Designing a minibinder against a Corynebacterium sensory transduction regulator

The starting design is a minibinder of 64 residues that lays its beta strands against the target, a sensory transduction regulator from Corynebacterium.

Starting design: MKKPLLEFIDPNGNYSPAFRKDGKLIVIFFDDDDDDDHYSVFIEDGNKTSYYEGDDFDLDKYLD

Target: MKQTNLDRVRDYFQAQEWTYTDAEDPDTIKTVFAGIAMDISYTSNTIVLFTTIGVAEIKASRFGDVLEFCEQFNNARSFPTAIAIEEPERDLAALGISYALPCQWQHTDEQFRDFLDRGILGVVNTAKAFLSEFAPEVLRQLPE

The two are predicted to dock like this:
Amino acid sequence: MKQTNLDRVRDYFQAQEWTYTDAEDPDTIKTVFAGIAMDISYTSNTIVLFTTIGVAEIKASRFGDVLEFCEQFNNARSFPTAIAIEEPERDLAALGISYALPCQWQHTDEQFRDFLDRGILGVVNTAKAFLSEFAPEVLRQLPE
Amino acid sequence: MKKPLLEFIDPNGNYSPAFRKDGKLIVIFFDDDDDDDHYSVFIEDGNKTSYYEGDDFDLDKYLD
Repeated sequence: MKQTNLDRVRDYFQAQEWTYTDAEDPDTIKTVFAGIAMDISYTSNTIVLFTTIGVAEIKASRFGDVLEFCEQFNNARSFPTAIAIEEPERDLAALGISYALPCQWQHTDEQFRDFLDRGILGVVNTAKAFLSEFAPEVLRQLPE
Repeated sequence: MKKPLLEFIDPNGNYSPAFRKDGKLIVIFFDDDDDDDHYSVFIEDGNKTSYYEGDDFDLDKYLD
């Protein structure tokens, strides 16, 4: 029987004794690293790491500031992608963070693990860079 | 309920609040089911992360 690439993620998490849970969507798991929750999904032959971060103090009126952060961040880096997200009903300017690992070609286990590790670290570090600029008091309360 | 430090928003629009309590970081995932208190909880304590279903965890007492 063919193992999916999300099953390879699950196997790696289990081998590392990392905690995750399955989402209601069977093609998604949920996890937390260093205080940053993220979804790991498998769709269209691609593993995608995704999170969206809102802080009550970062009001919707700051959307332009978050957009500028994303433009500067994305211009300076190859991954992950930073995305400004407006949540007007909750009066939030949120940060979306996305990392995609194409799986149309089979990676070796070493390559797969390395790309996944780099993706996870990238998402966490981007979240913390955003918080450092927009909500440093929140950042100080997160695990290192 | 206390004000969360931050929230995570999934692709379905569900909000997962995070709190700091007793040196631990707690993230709560709520189910899409609107008619009860189904949730799951991640607790990060140093390098250790634990997972609990709502039935096995008294969220109200823990967050006070």

Nothing here is measured: the structures are computed, and every effect on binding is judged from how a structure prediction model rates the interface.

The binder's first strand pairs with a target strand, Glu7 and Ile9 making backbone hydrogen bonds to target Gly54 and Thr52. Between them, binder Phe8 rests against target Ile36, Ala37 and Ile53. Farther across the sheet, binder Phe29 and Phe42 cover the area around target Val32, and binder Tyr51 meets target Thr21. Each trial alters the working design, meaning the best one so far.

Problem 1. What happens if we change binder Glu7 to Thr in the first strand and Pro17 to Tyr in the second?

Solution. The pair is superior by the score and gives us a new working design. Thr7 keeps the backbone bond to target Gly54, trading the glutamate's salt bridge with target Arg90 for contact with target Leu92. Tyr17 hydrogen bonds to that arginine, whereas proline had no steady partner. Threonine and tyrosine both suit strands, which may help, but we cannot divide the credit.

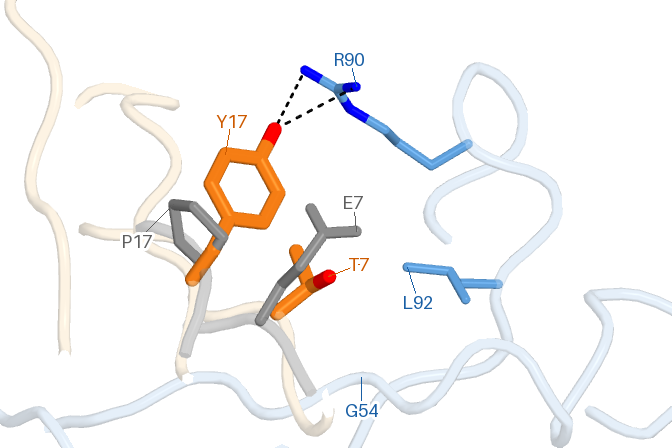
Glu7 to Thr and Pro17 to Tyr beside target Gly54, Arg90 and Leu92, with old side chains gray, new ones orange and target residues blue. Throughout, dashed lines are the polar contacts of just the one model drawn; some don't hold up in repeat predictions, and the text doesn't count them.

Problem 2. Suppose we now change Thr7 to Leu, along with Asp64 to Asn at the binder's end. What follows?

Solution. The score is about level, so neither is kept. Leu7 retains the backbone bond to target Gly54 and the contact with target Leu92, and also leans on that glycine. Position 64 has no lasting contact either way. Backbone pairing, which both residues supply, may be the main job of position 7.

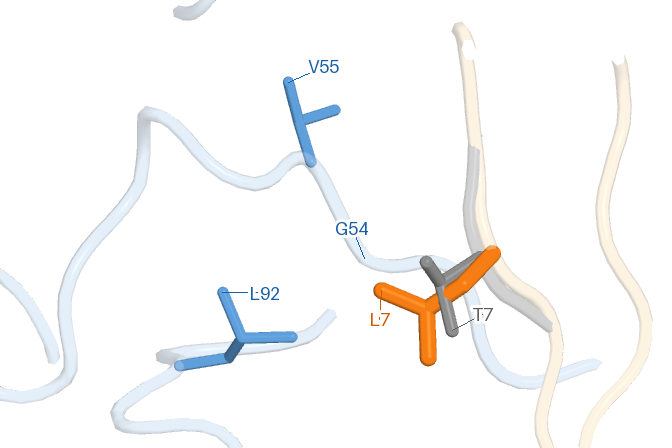
Thr7 to Leu, with target Gly54, Val55 and Leu92.

Problem 3. How does the binder fare with Phe8 to Leu in the first strand and Val27 to Glu in the third?

Solution. The predicted loss is large, and we discard both. Phe8 lay against target Ile36, Ala37 and Ile53, and Val27 against target Val32 and Gly35. The variant cannot be placed reliably on the target, so we have no new contacts to read. Shrinking one nonpolar side chain or putting a charge in place of the other could each be responsible.

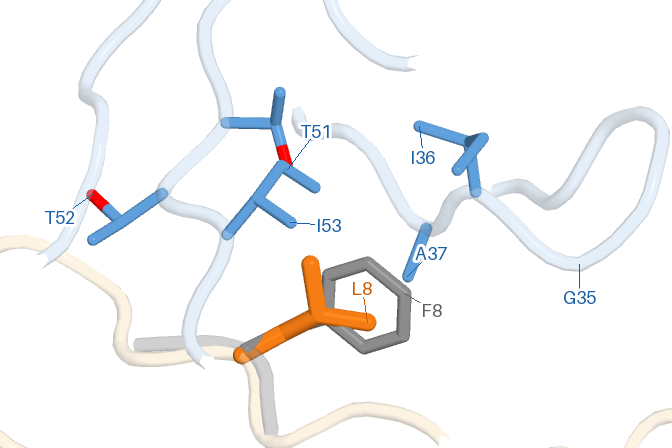
Phe8 to Leu, with target residues including Ile36, Ala37 and Ile53.

Problem 4. What does reversing a charge in a binder loop, Asp31 to Lys, do?

Solution. It makes little predicted difference, and Asp31 stays. The aspartate had no regular partner, and lysine only grazes target Glu24. Elsewhere, binder Tyr15 gains a hydrogen bond to target Glu89. Opposite charges probably offer little when they meet so loosely.

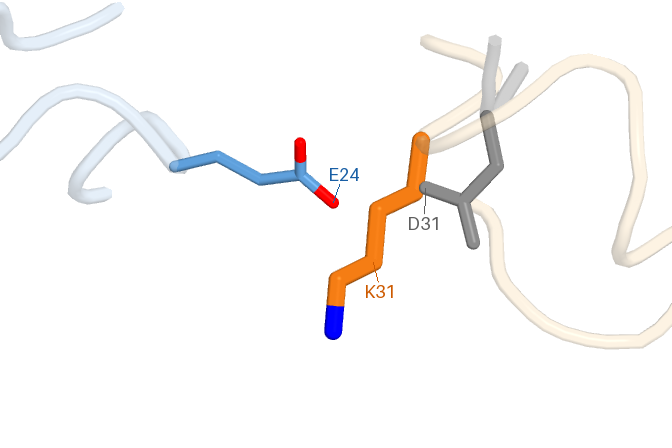
Asp31 to Lys, with target Glu24.

Problem 5. Thr49 to Val swaps a hydroxyl for a methyl in the binder's fifth strand. Does it matter?

Solution. Neither gain nor loss is predicted, and the working design stands. Both residues touch target Thr19 and hydrogen bond to it through their backbone, so the hydroxyl appears dispensable.

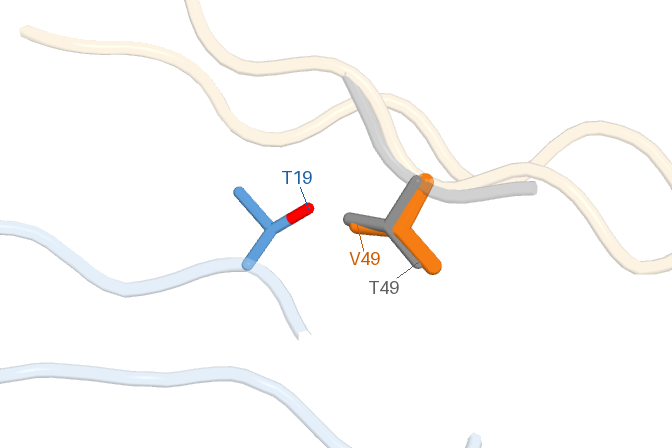
Thr49 to Val, with target Thr19.

Problem 6. In that same strand, what comes of Tyr51 to Glu together with Asp55 to Glu?

Solution. This variant is inferior by the score and is dropped. Like tyrosine, Glu51 touches target Thr19 and Thr21 and hydrogen bonds to the latter, while position 55 stays out of the interface. Binder Glu44 loses its packing against target Ala34. These small differences explain little, though glutamate may cover the threonines less well than a ring does.

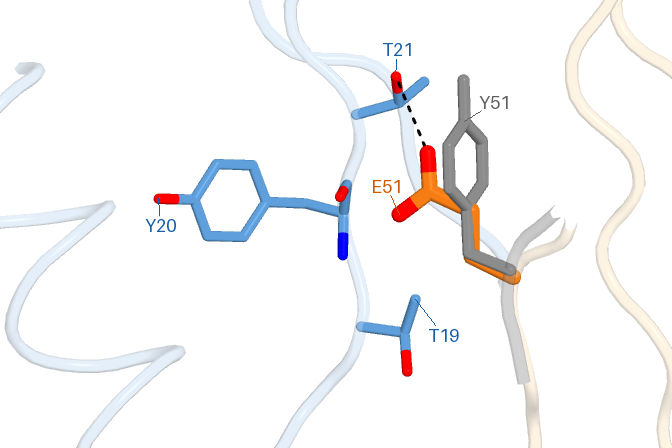
Tyr51 to Glu, with target Thr19, Tyr20 and Thr21.

Problem 7. What would you expect from Pro11 to Ala, in the loop after the binder's first strand?

Solution. The score hardly moves, so proline remains. It sits against target Phe50, whereas alanine just brushes target Phe50 and Asp39. That packing seems to contribute little.

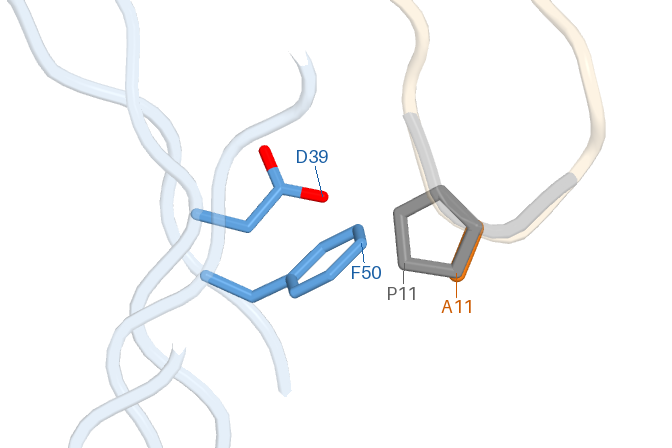
Pro11 to Ala, with target Asp39 and Phe50.

Problem 8. What about Lys3 to Arg in the binder's opening loop, with Tyr15 to Glu in its second strand?

Solution. The result is roughly a tie by the score, and neither is adopted. Arg3 preserves the salt bridge to target Glu57 and reaches target Ala56, but approaches the positive target Lys59. Glu15 gives up tyrosine's hydrogen bond to target Glu87 and forms a salt bridge with target Arg90. Binder Tyr17 loses its bond to that arginine, and binder Thr7 leaves target Leu92. These exchanges plausibly cancel.

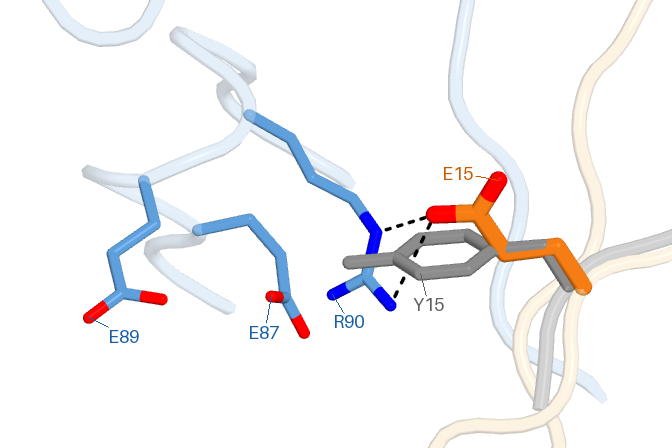
Tyr15 to Glu, with target Glu87, Glu89 and Arg90.

Problem 9. What does Phe8 to Leu do on its own?

Solution. It is far inferior by the score, so Phe8 stays. Where the ring spanned target Ile36, Ala37 and Ile53, leucine reaches only the alanine. Binder Ile9 still hydrogen bonds to target Thr52, but no longer backbone to backbone, and binder Leu6 loses target Leu142. The ring probably fills a hydrophobic patch and steadies the strand pairing. This substitution could account for the loss in trial 3, leaving the effect of Val27 to Glu unknown.

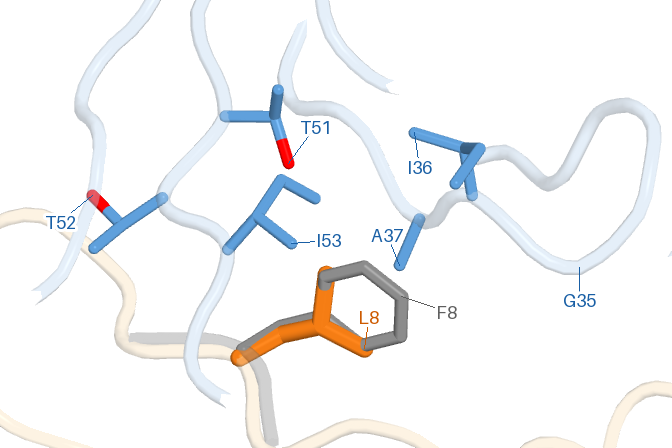
Phe8 to Leu, with target residues including Ile36, Ala37, Thr52 and Ile53.

Problem 10. How does Tyr51 to Glu fare when its companion is Tyr15 to Pro?

Solution. We get a predicted loss and keep both tyrosines. Pro15 loses target Glu87 and scarcely reaches target Arg90, while Glu51 only skims target Thr19 and Thr21. The links from binder Thr7 to target Leu92 and binder Tyr17 to target Arg90 also go. Two losses involving Glu51 make it a suspect, but proline, lacking a backbone NH, could also disturb its strand.

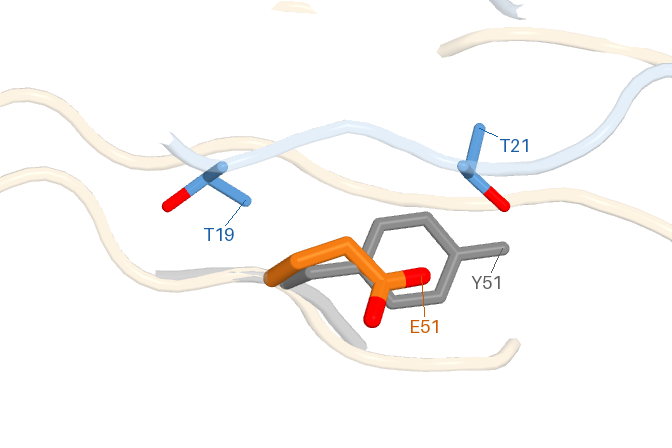
Tyr51 to Glu, with target Thr19 and Thr21.

Problem 11. And if the only substitution is Tyr15 to Leu?

Solution. The prediction is essentially unchanged, and we leave the working design alone. Leucine still lies against target Arg90 but gives up target Glu87. Again binder Thr7 loses target Leu92, and binder Tyr17 its bond to the arginine. Neither tyrosine's hydrogen bond seems essential.

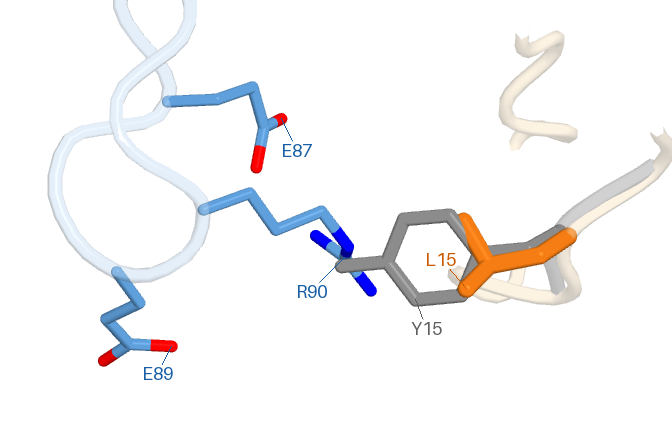
Tyr15 to Leu, with target Glu87, Glu89 and Arg90.

Problem 12. Farther along the binder's second strand, what does Ala18 to Leu bring?

Solution. It brings a predicted gain, and Leu18 joins the working design. Alanine hardly reached target Gly35, while leucine settles against it. Glycine has no side chain, so a larger nonpolar partner plausibly fills the space above it. Meanwhile binder Leu6 gains target Ile53 and loses target Leu142, and binder Thr7 parts from target Leu92.

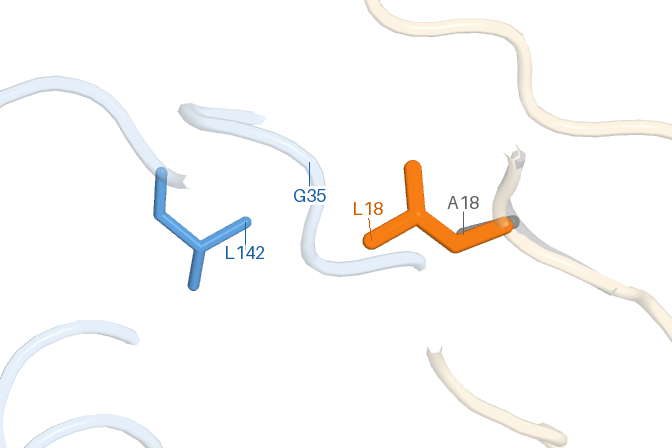
Ala18 to Leu, with target Gly35 and Leu142.

Problem 13. What if Thr49 to Val returns, now with Leu59 to Glu in the binder's helix?

Solution. The combination is superior by the score, and both are carried forward. Val49 stays against target Thr19 without the backbone hydrogen bond, and binder Val27 picks up target Gly35. Neither residue at position 59 engages the target. The contacts do not explain the gain. Valine alone was neutral in trial 5, but that design lacked Leu18, so we cannot simply credit Glu59.

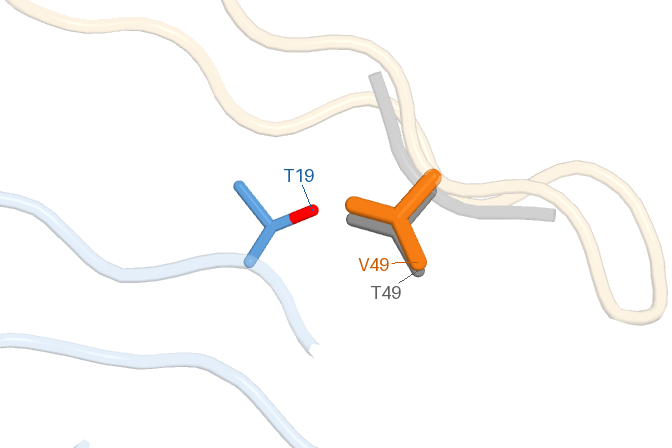
Thr49 to Val, beside target Thr19.

Problem 14. Where do Pro11 to Ser and Val49 to Met take the binder?

Solution. By the score it stays about where it was, so neither is retained. Ser11 exchanges proline's contact with target Phe50 for hydrogen bonds to target Asp39. Met49 restores the backbone bond to target Thr19 and extends to target Val32, and binder Lys48 forms a salt bridge with target Glu17. However, binder Val27 loses target Gly35 and binder Glu44 loses target Ala34, perhaps offsetting the additions.

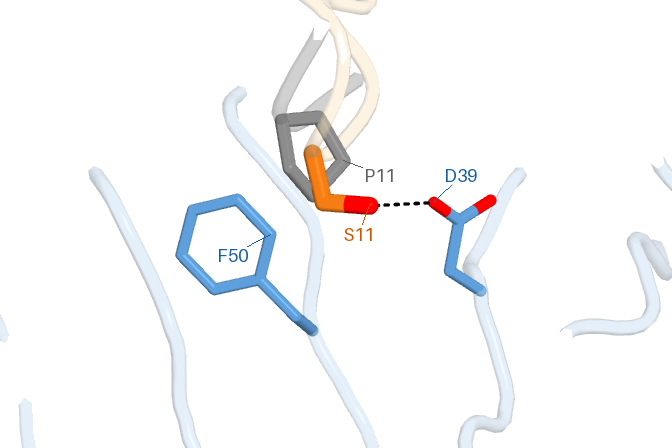
Pro11 to Ser, with target Asp39 and Phe50.

Problem 15. What is the effect of Leu25 to Phe in the binder's third strand, together with Val49 to Thr?

Solution. No clear change is predicted, and the working design holds. Phe25 keeps leucine's contacts with target Leu142 and Pro143 and adds target Gln141, but binder Arg20 lets go of that glutamine. Thr49 regains the backbone bond to target Thr19, and binder Leu6 shifts from target Val138 to Leu142. Contact seems mostly to be redistributed.

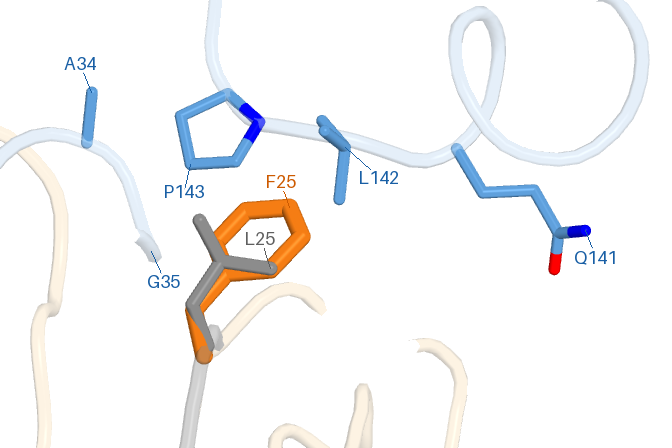
Leu25 to Phe, with target residues including Gln141, Leu142 and Pro143.

Problem 16. In the binder's fourth strand, what results from Phe42 to Leu and Glu44 to Asp?

Solution. A predicted loss results, and both are set aside. Phe42 spanned target Thr19, Tyr20, Thr21, Thr31 and Val32, of which leucine keeps only Thr31 and Val32. Glu44 hydrogen bonded to the backbone of target Ala34 and Gly35, while the shorter aspartate finds no stable partner. Binder Arg20 and Val27 also lose target Gln141 and Gly35, respectively. Reduced reach is a likely cause, at either position or both.

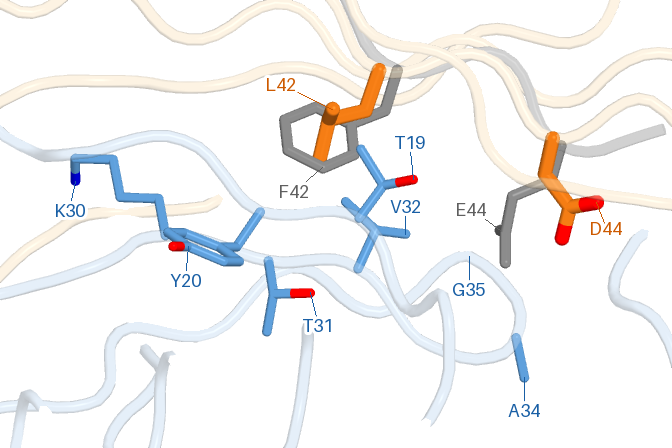
Phe42 to Leu and Glu44 to Asp, with target residues including Thr19, Tyr20, Val32, Ala34 and Gly35.

The best design overall comes from trial 13 and is far superior to the start by the score, with a confidently predicted interface. It carries Glu7 to Thr, Pro17 to Tyr, Ala18 to Leu, Thr49 to Val and Leu59 to Glu.

Final design: MKKPLLTFIDPNGNYSYLFRKDGKLIVIFFDDDDDDDHYSVFIEDGNKVSYYEGDDFDEDKYLD

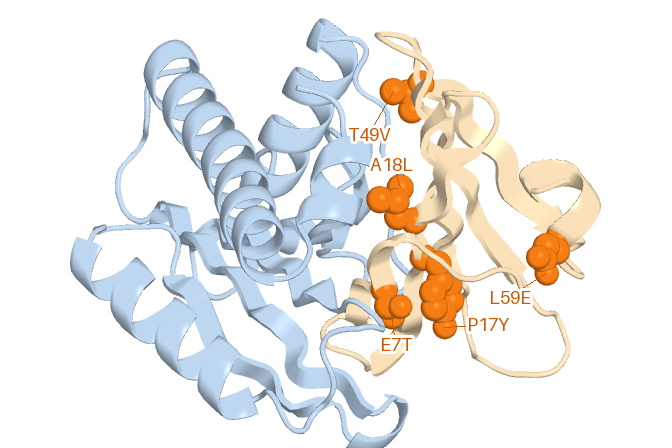
The final complex, with the target pale blue, the binder pale orange and side chains that differ from the start as orange spheres.

So what does this target want from a binder? The predictions favor a strand that pairs with target Gly54 and Thr52 through binder positions 7 and 9, with phenylalanine between them covering target Ile36, Ala37 and Ile53. They also favor leucine over alanine at binder position 18, against target Gly35. Single substitutions support both side chain choices.

On the less direct evidence of paired substitutions, they favor aromatic rings at binder positions 42 and 51 over target Thr19 and Thr21, and a glutamate at 44 long enough to reach the target's backbone. Binder Thr7 with Tyr17, and Val49 with Glu59, are favored as pairs.

Binder positions 3, 11, 15, 25 and 31 tolerate some variation, though new polar contacts there bring no evident predicted gain. Above all, the predictions argue against shrinking binder Phe8 to leucine, and more tentatively against glutamate at 51 or shortening 42 and 44 together.